Engineer: A lone tyrosine lies among the aspartates and glutamates of this site, on a DUF4178 domain-containing protein from a Candidatus Uhrbacteria bacterium.

The target sequence is: MDIKTLISLEPGDSVSAFNEPLHCTGKVKIILDGGDERYWLIDEEGGMLSLAPEDDEIILFGPVDEILEPQEEVILHGNKEYEFSYEDTGISKEVAGEVMAEADDHFQFSDYESTDGRIVRIVENQNTGEISRYEGQMISEEDISEL

The starting 74-residue minibinder is: MRLLSVEEIDEIIERRRRFRRSFRSPDGNDVITLRIPDRGGEPIFKRRRNGETEEISRDEFMRLLEAFEEEYAQ

A model of the two together, with the target as the first chain:
Amino acid sequence: MDIKTLISLEPGDSVSAFNEPLHCTGKVKIILDGGDERYWLIDEEGGMLSLAPEDDEIILFGPVDEILEPQEEVILHGNKEYEFSYEDTGISKEVAGEVMAEADDHFQFSDYESTDGRIVRIVENQNTGEISRYEGQMISEEDISEL
Amino acid sequence: MRLLSVEEIDEIIERRRRFRRSFRSPDGNDVITLRIPDRGGEPIFKRRRNGETEEISRDEFMRLLEAFEEEYAQ
């Protein structure tokens, strides 16, 4: 399923990712400080499908309930070291469904990556102070199909 | 605000890992971004101002980063 089709998904839609159902319950469109778009599709288990169309980037995240605190730009989680790789800030422009966000909220997020390609993301809604934590991996369009 | 040195940028590029970081001027009107695509792609340097984004050279990125650092030091 190509990224342009994935971006059009709305709360209530479902897809298959690695032969597992992903039921979208929420959606946030973010414009980053640099002008790029991000689409965060929240699933009913608290995970996220992160879409970056300008980068052809798709990341499938599950939720992390553990508090993750970086020390010297490293996170230890699940017997792995995740090293800082990515951060940005942006503003939500469109919000739909069950999300802890409103339009025009300010977000900061950062990614930490393991040598085996796993990714930890920490997301802060700067308007509410809510912090969400995720762990997952980059995937391709072929890994996602219609249910 | 701690910015990246030339040596740190060279190390980031040499690692050939997915990377993205943006730096904002003190007045908030100018944003520069370093991005390295996954799988060892070439680094991309961008500048956003007045609602417009353009790709810039590494030299222009470093010049702007140094200028931001000087502004923060004032």

Analyst: That tyrosine is the target's Y86. Every structure and binding change here is a computational prediction, not a measurement. Each design is compared with the reference, the best so far, which is initially the starting binder.

Engineer: How does R20W+S22H do, in the binder's first strand?

Analyst: The starting binder has no reliable pose, so neither old residue has known contacts. The design ranks worse and is also unplaced, leaving no structural explanation.

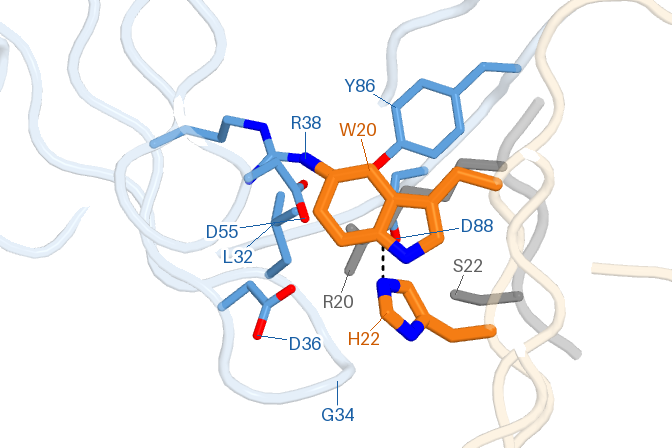
R20W+S22H near target D36, Y86 and D88, with old side chains gray, new ones orange and target residues blue. Here and below, any dashes link polar atoms that lie close in one sampled model; a bond that most other predictions lack is treated as absent in the text.

Engineer: And R18M+R48D, in a loop and the third strand?

Analyst: Again there are no old contacts to cite, and the result is a predicted loss. The pose stays uncertain, though removing positive charge may suit this acidic target poorly.

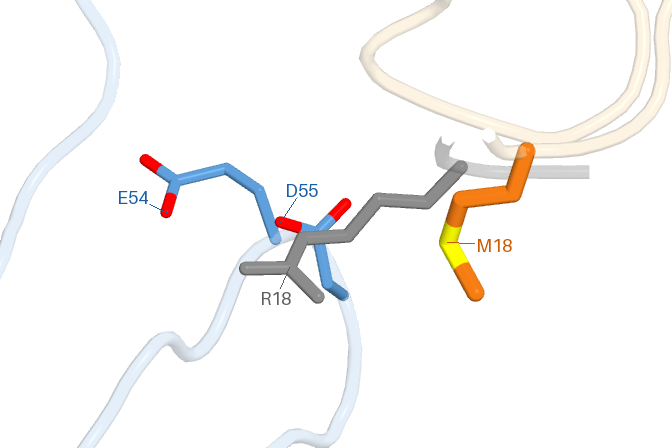
R18M with target E54 and D55.

Engineer: What about R24K+R48H, two strand arginines with no established partners?

Analyst: That comes out ahead in the prediction and becomes the reference. A credible pose appears: K24 forms a salt bridge with target D33, while H48 rests on target G34 and G35 and hydrogen-bonds to the G34 backbone. Glycines leave the backbone accessible, which may suit a compact polar ring, but either replacement could be responsible.

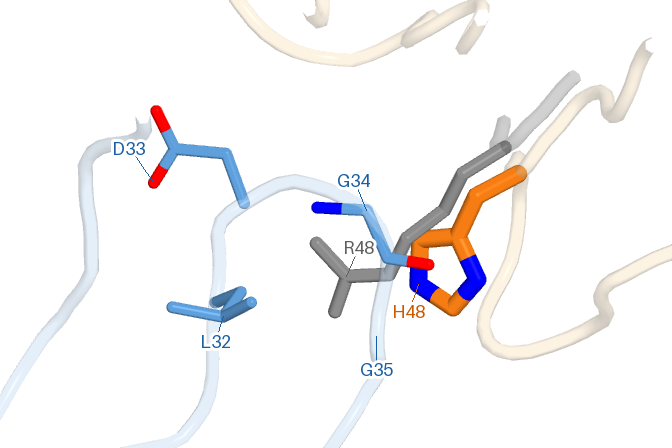
R48H beside target D33, G34 and G35.

Engineer: What do the old residues touch in R18H+F19M+R20K?

Analyst: R18 bridges to target E57, D111 and E113 and lies against Y86 and M138. F19 covers target F84 and S85. R20 bridges to target D36, D55 and D88, leans on Y86, and pairs its backbone with S85 and E87.

The design ranks worse. H18 keeps hydrogen bonds to E57 and E113 but no salt bridges, M19 loses F84, and K20 loses D88 and the backbone bond to E87. Binder K46 also lets go of target D36. Arginine's broad charged tip probably serves several acids better than these substitutes do.

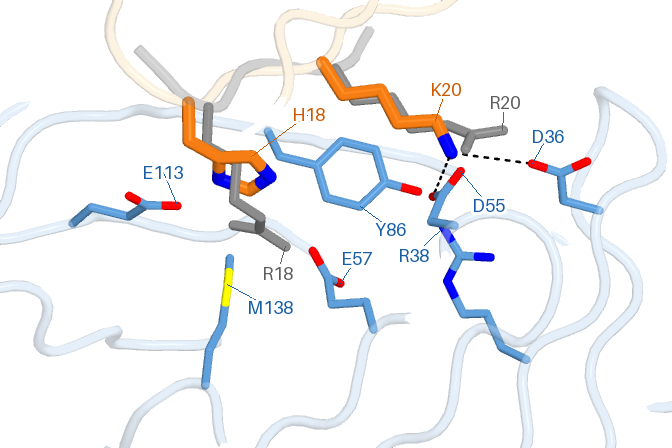
R18H and R20K among target D36, D55, E57, Y86 and E113.

Engineer: Take R15Y+R18D+R35K. Besides R18's acid cluster, that involves R15 in the first helix, paired with target E83, and R35 in the second strand, paired with target D55.

Analyst: It is predicted to be strongly deleterious, with no dependable pose. An aspartate facing three acids is a likely cause, though the other replacements may contribute.

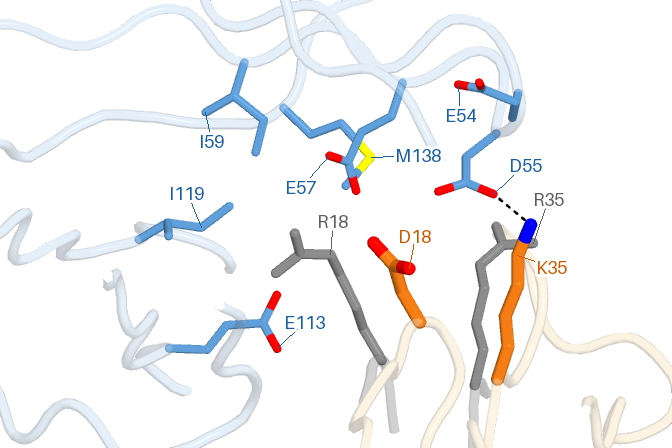
R18D and R35K near target D55, E57 and E113.

Engineer: How about R18A+R20Q+H48Q, replacing both acid-bridging arginines and the histidine on target G34?

Analyst: It falls far behind in the prediction, and its placement becomes uncertain. Glutamine can hydrogen-bond, but neither it nor alanine supplies the charge those acids presumably need.

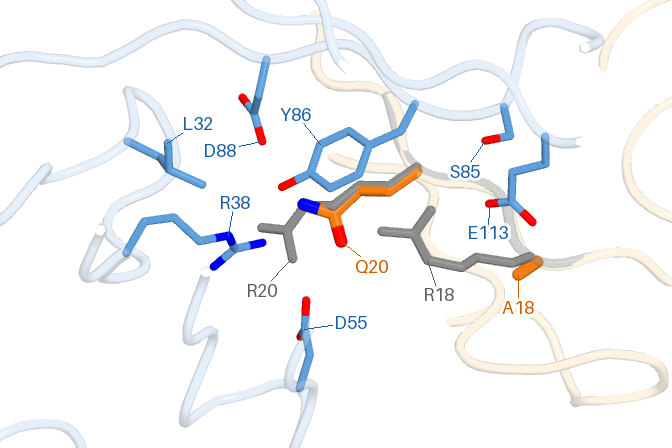
R18A and R20Q near target D55, Y86, D88 and E113.

Engineer: In R17I+R18N, the loop's R17 starts out bridged to target E83, next to R18 and its three acids. What happens?

Analyst: A large predicted loss, without a trustworthy pose. Isoleucine cannot form a salt bridge and asparagine is short and neutral, so the loop plausibly loses both attachments.

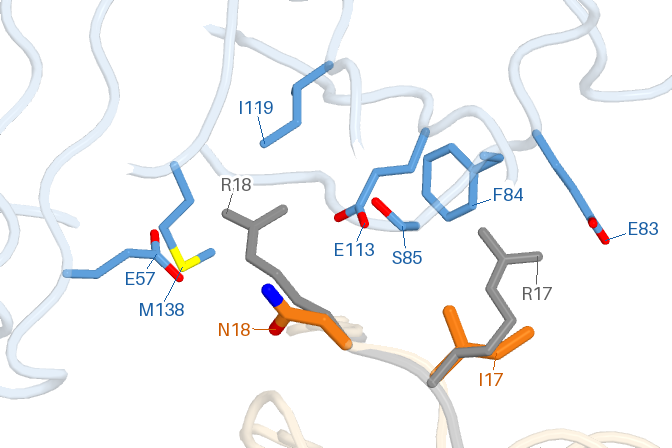
R17I and R18N near target E57, E83 and E113.

Engineer: And R18A+R20K, at the two arginines touching target Y86?

Analyst: It ranks far worse and has no settled pose. K20 still allowed one alongside H18 and M19, which suggests that stripping position 18 down to a methyl group is especially costly.

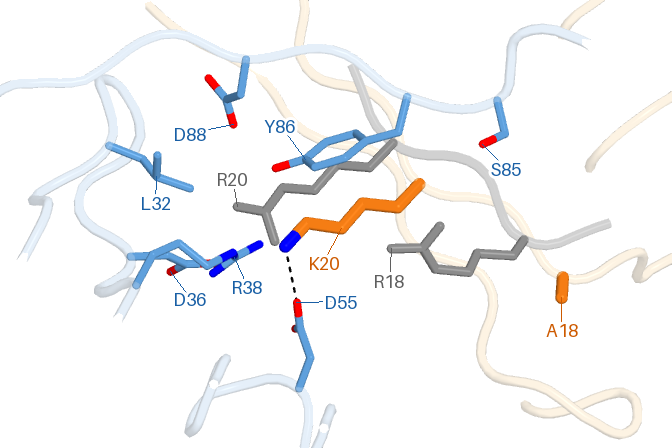
R18A and R20K near target D36, D55, Y86 and D88.

Engineer: What of V6E+T53S? V6, in the first helix, has no regular partner, and T53, in the fourth strand, just grazes target G34.

Analyst: The pair is predicted to be helpful and becomes the reference. S53 hydrogen-bonds to the G34 backbone, and binder S22 gains a hydrogen bond to target D88. Losing threonine's methyl may let the hydroxyl approach more easily. E6 stays off the target, but its contribution cannot be separated.

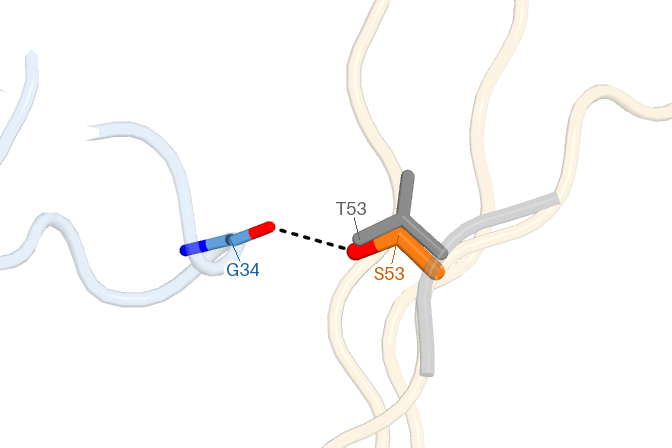
T53S beside target G34.

Engineer: Consider R18E+V31A. R18 holds its acid cluster, and V31, in the second strand, sits against target D33 and G34.

Analyst: That is predicted to be very harmful, and no clear pose survives. Glutamate probably repels the cluster, while alanine would offer less packing surface.

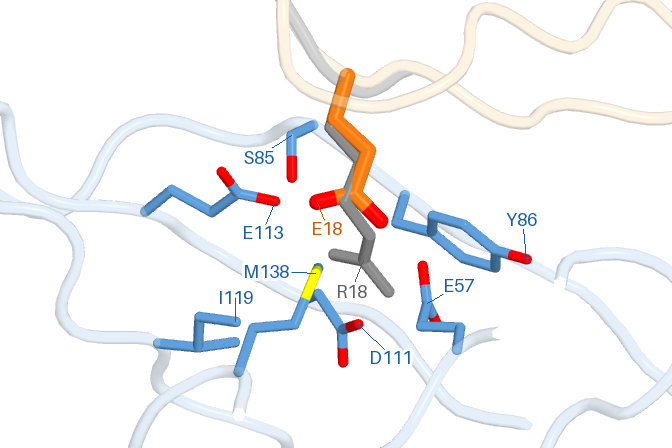
R18E near target E57, Y86, D111 and E113.

Engineer: How does I13V+R39K+A67E fare? These sit in the first helix, a loop and the second helix, none steadily touching the target.

Analyst: It is predicted to be neutral, so the reference stays. The new side chains make no steady contacts either, consistent with the unchanged ranking.

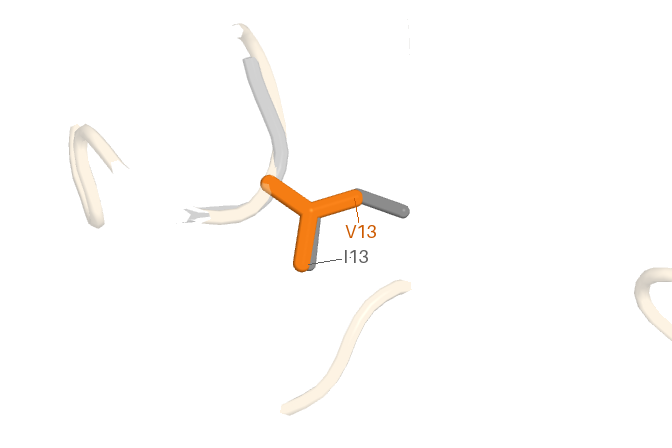
I13V, with no target residue close enough to show.

Engineer: And R20A+K46Y? Both R20 and the third strand's K46 bridge to target D36.

Analyst: The design comes out far behind in the prediction, with no convincing placement. Removing both positive partners of D36, along with R20's other salt bridges, is the likely reason.

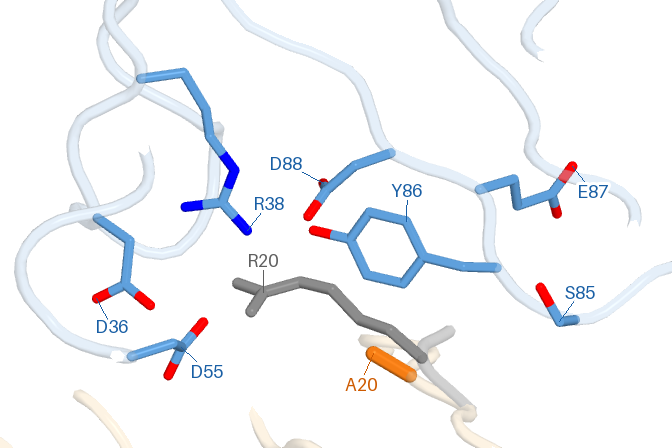
R20A near target D36, D55, Y86 and D88.

Engineer: What about D38A+A67E? The binder's loop residue D38 rests on target M138, while A67 has no lasting contact.

Analyst: A large predicted gain, and the new reference. Neither new side chain steadily touches the target, but contacts shift elsewhere. R20 trades target D55 for E54 and presses against D88, and binder R21 bridges to target E87. F19 loses its contact with S85, and S53 its bond to G34.

Removing a negative charge near an acidic surface may be what helps. A67E was in the earlier neutral design, which points toward D38A without isolating it.

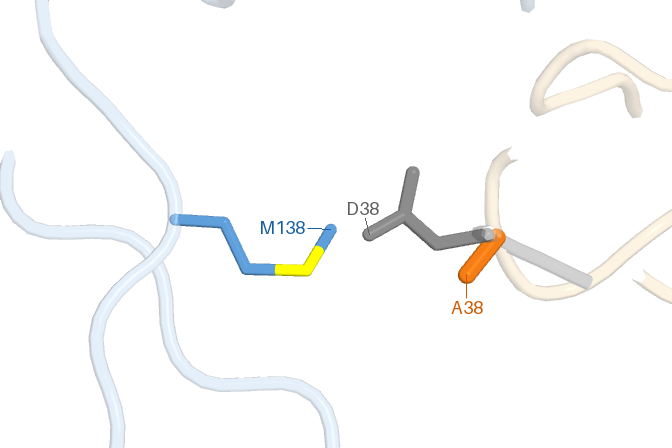
D38A near target M138.

Engineer: Now R15E+R20E+R35M. R15 pairs with target E83, R20 with D36, E54 and D88, and R35 with D55.

Analyst: It ranks far worse, and the binder adopts a different pose. E15 has no steady partner, E20 meets target I131 and R133, and M35 lies on target I67. The reversed charges probably make the original acidic site unfavorable.

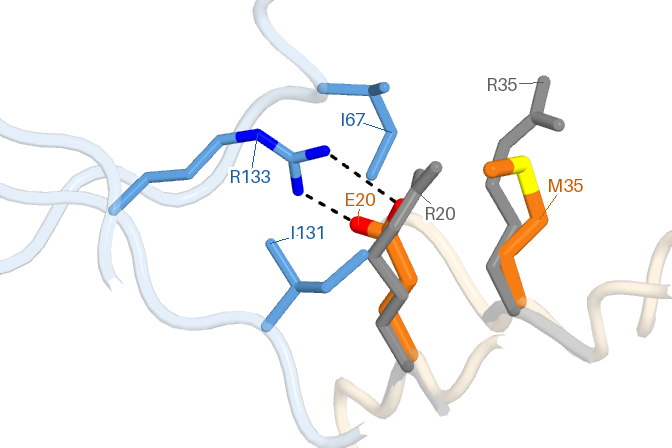
R20E and R35M with target I67, I131 and R133.

Engineer: And R18M+R35D, where the old arginines face the target's E57, D111 and E113 cluster and its D55?

Analyst: It is predicted to be highly deleterious, and the pose is unresolved. Methionine has length without charge, and aspartate would face another aspartate, so both plausibly hurt.

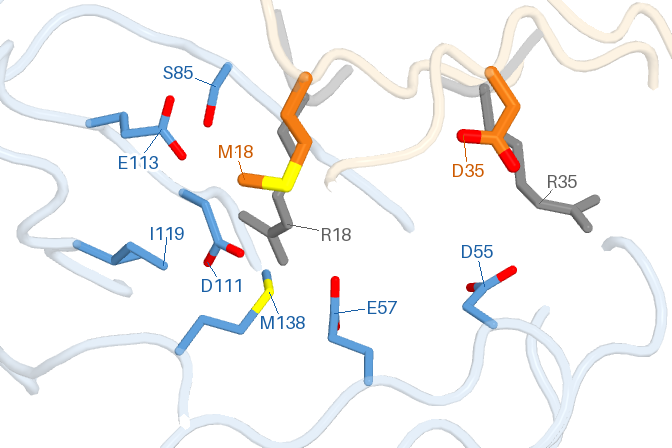
R18M and R35D near target D55, E57, D111 and E113.

Engineer: How about I13V+R39K+G40S, one helix position and two loop positions without steady target contacts?

Analyst: It comes out ahead in the prediction and is carried forward. K39 now lies against target D56 and hydrogen-bonds to its backbone, and A38 touches target M138. V13 and S40 make no steady contact, and binder R15 and R17 lose their bridges to E83.

I13V and R39K were part of the neutral design, so S40, perhaps with the earlier A38, may shape the loop to bring K39 into reach. That remains an inference.

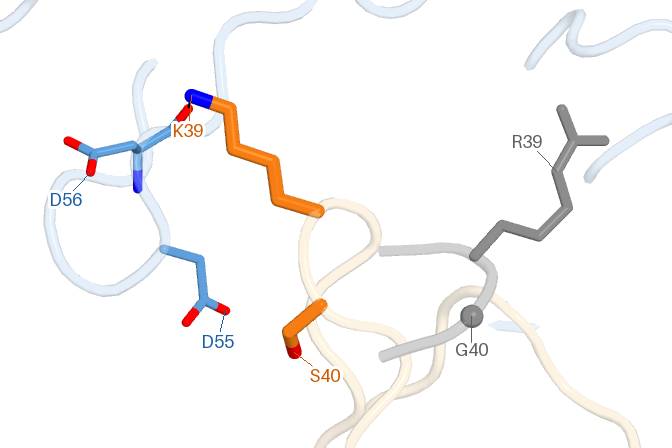
R39K and G40S beside target D55 and D56.

Engineer: Which design is best overall?

Analyst: That last one, carrying V6E+I13V+R24K+D38A+R39K+G40S+R48H+T53S+A67E. It ranks far better than the start and has a confidently predicted interface.

Its sequence is: MRLLSEEEIDEIVERRRRFRRSFKSPDGNDVITLRIPAKSGEPIFKRHRNGESEEISRDEFMRLLEEFEEEYAQ

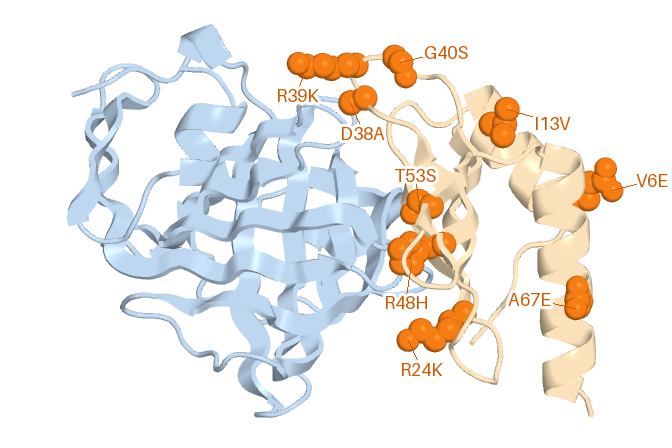
The final complex, with the target pale blue, the binder pale orange and side chains that differ from the start as orange spheres.

Engineer: So what does this target want from a binder?

Analyst: The predictions favor positive side chains along a strand that pairs with the target's backbone at S85 and E87. Arginine is favored at binder position 18, reaching target E57, D111 and E113, and at 20, reaching D36, E54 and D88. Both lie against Y86 and tolerate nearby target arginines. Every design replacing either ranks worse, although neither is ever changed alone.

Around them, binder R16, R21, K24, R35 and K46 pair with target E83, E87, D33, D55 and D36, respectively. Binder H48 and K39 donate hydrogen bonds to the target backbone at G34 and D56, while binder F19 and V31 add packing, and a small neutral residue appears to suit position 38.

The predictions argue against shortening or neutralizing the central arginines, and against placing acids opposite the target's own, particularly at binder positions 18, 20 and 35. Glutamates away from the interface, at 6 and 67, appear to be tolerated.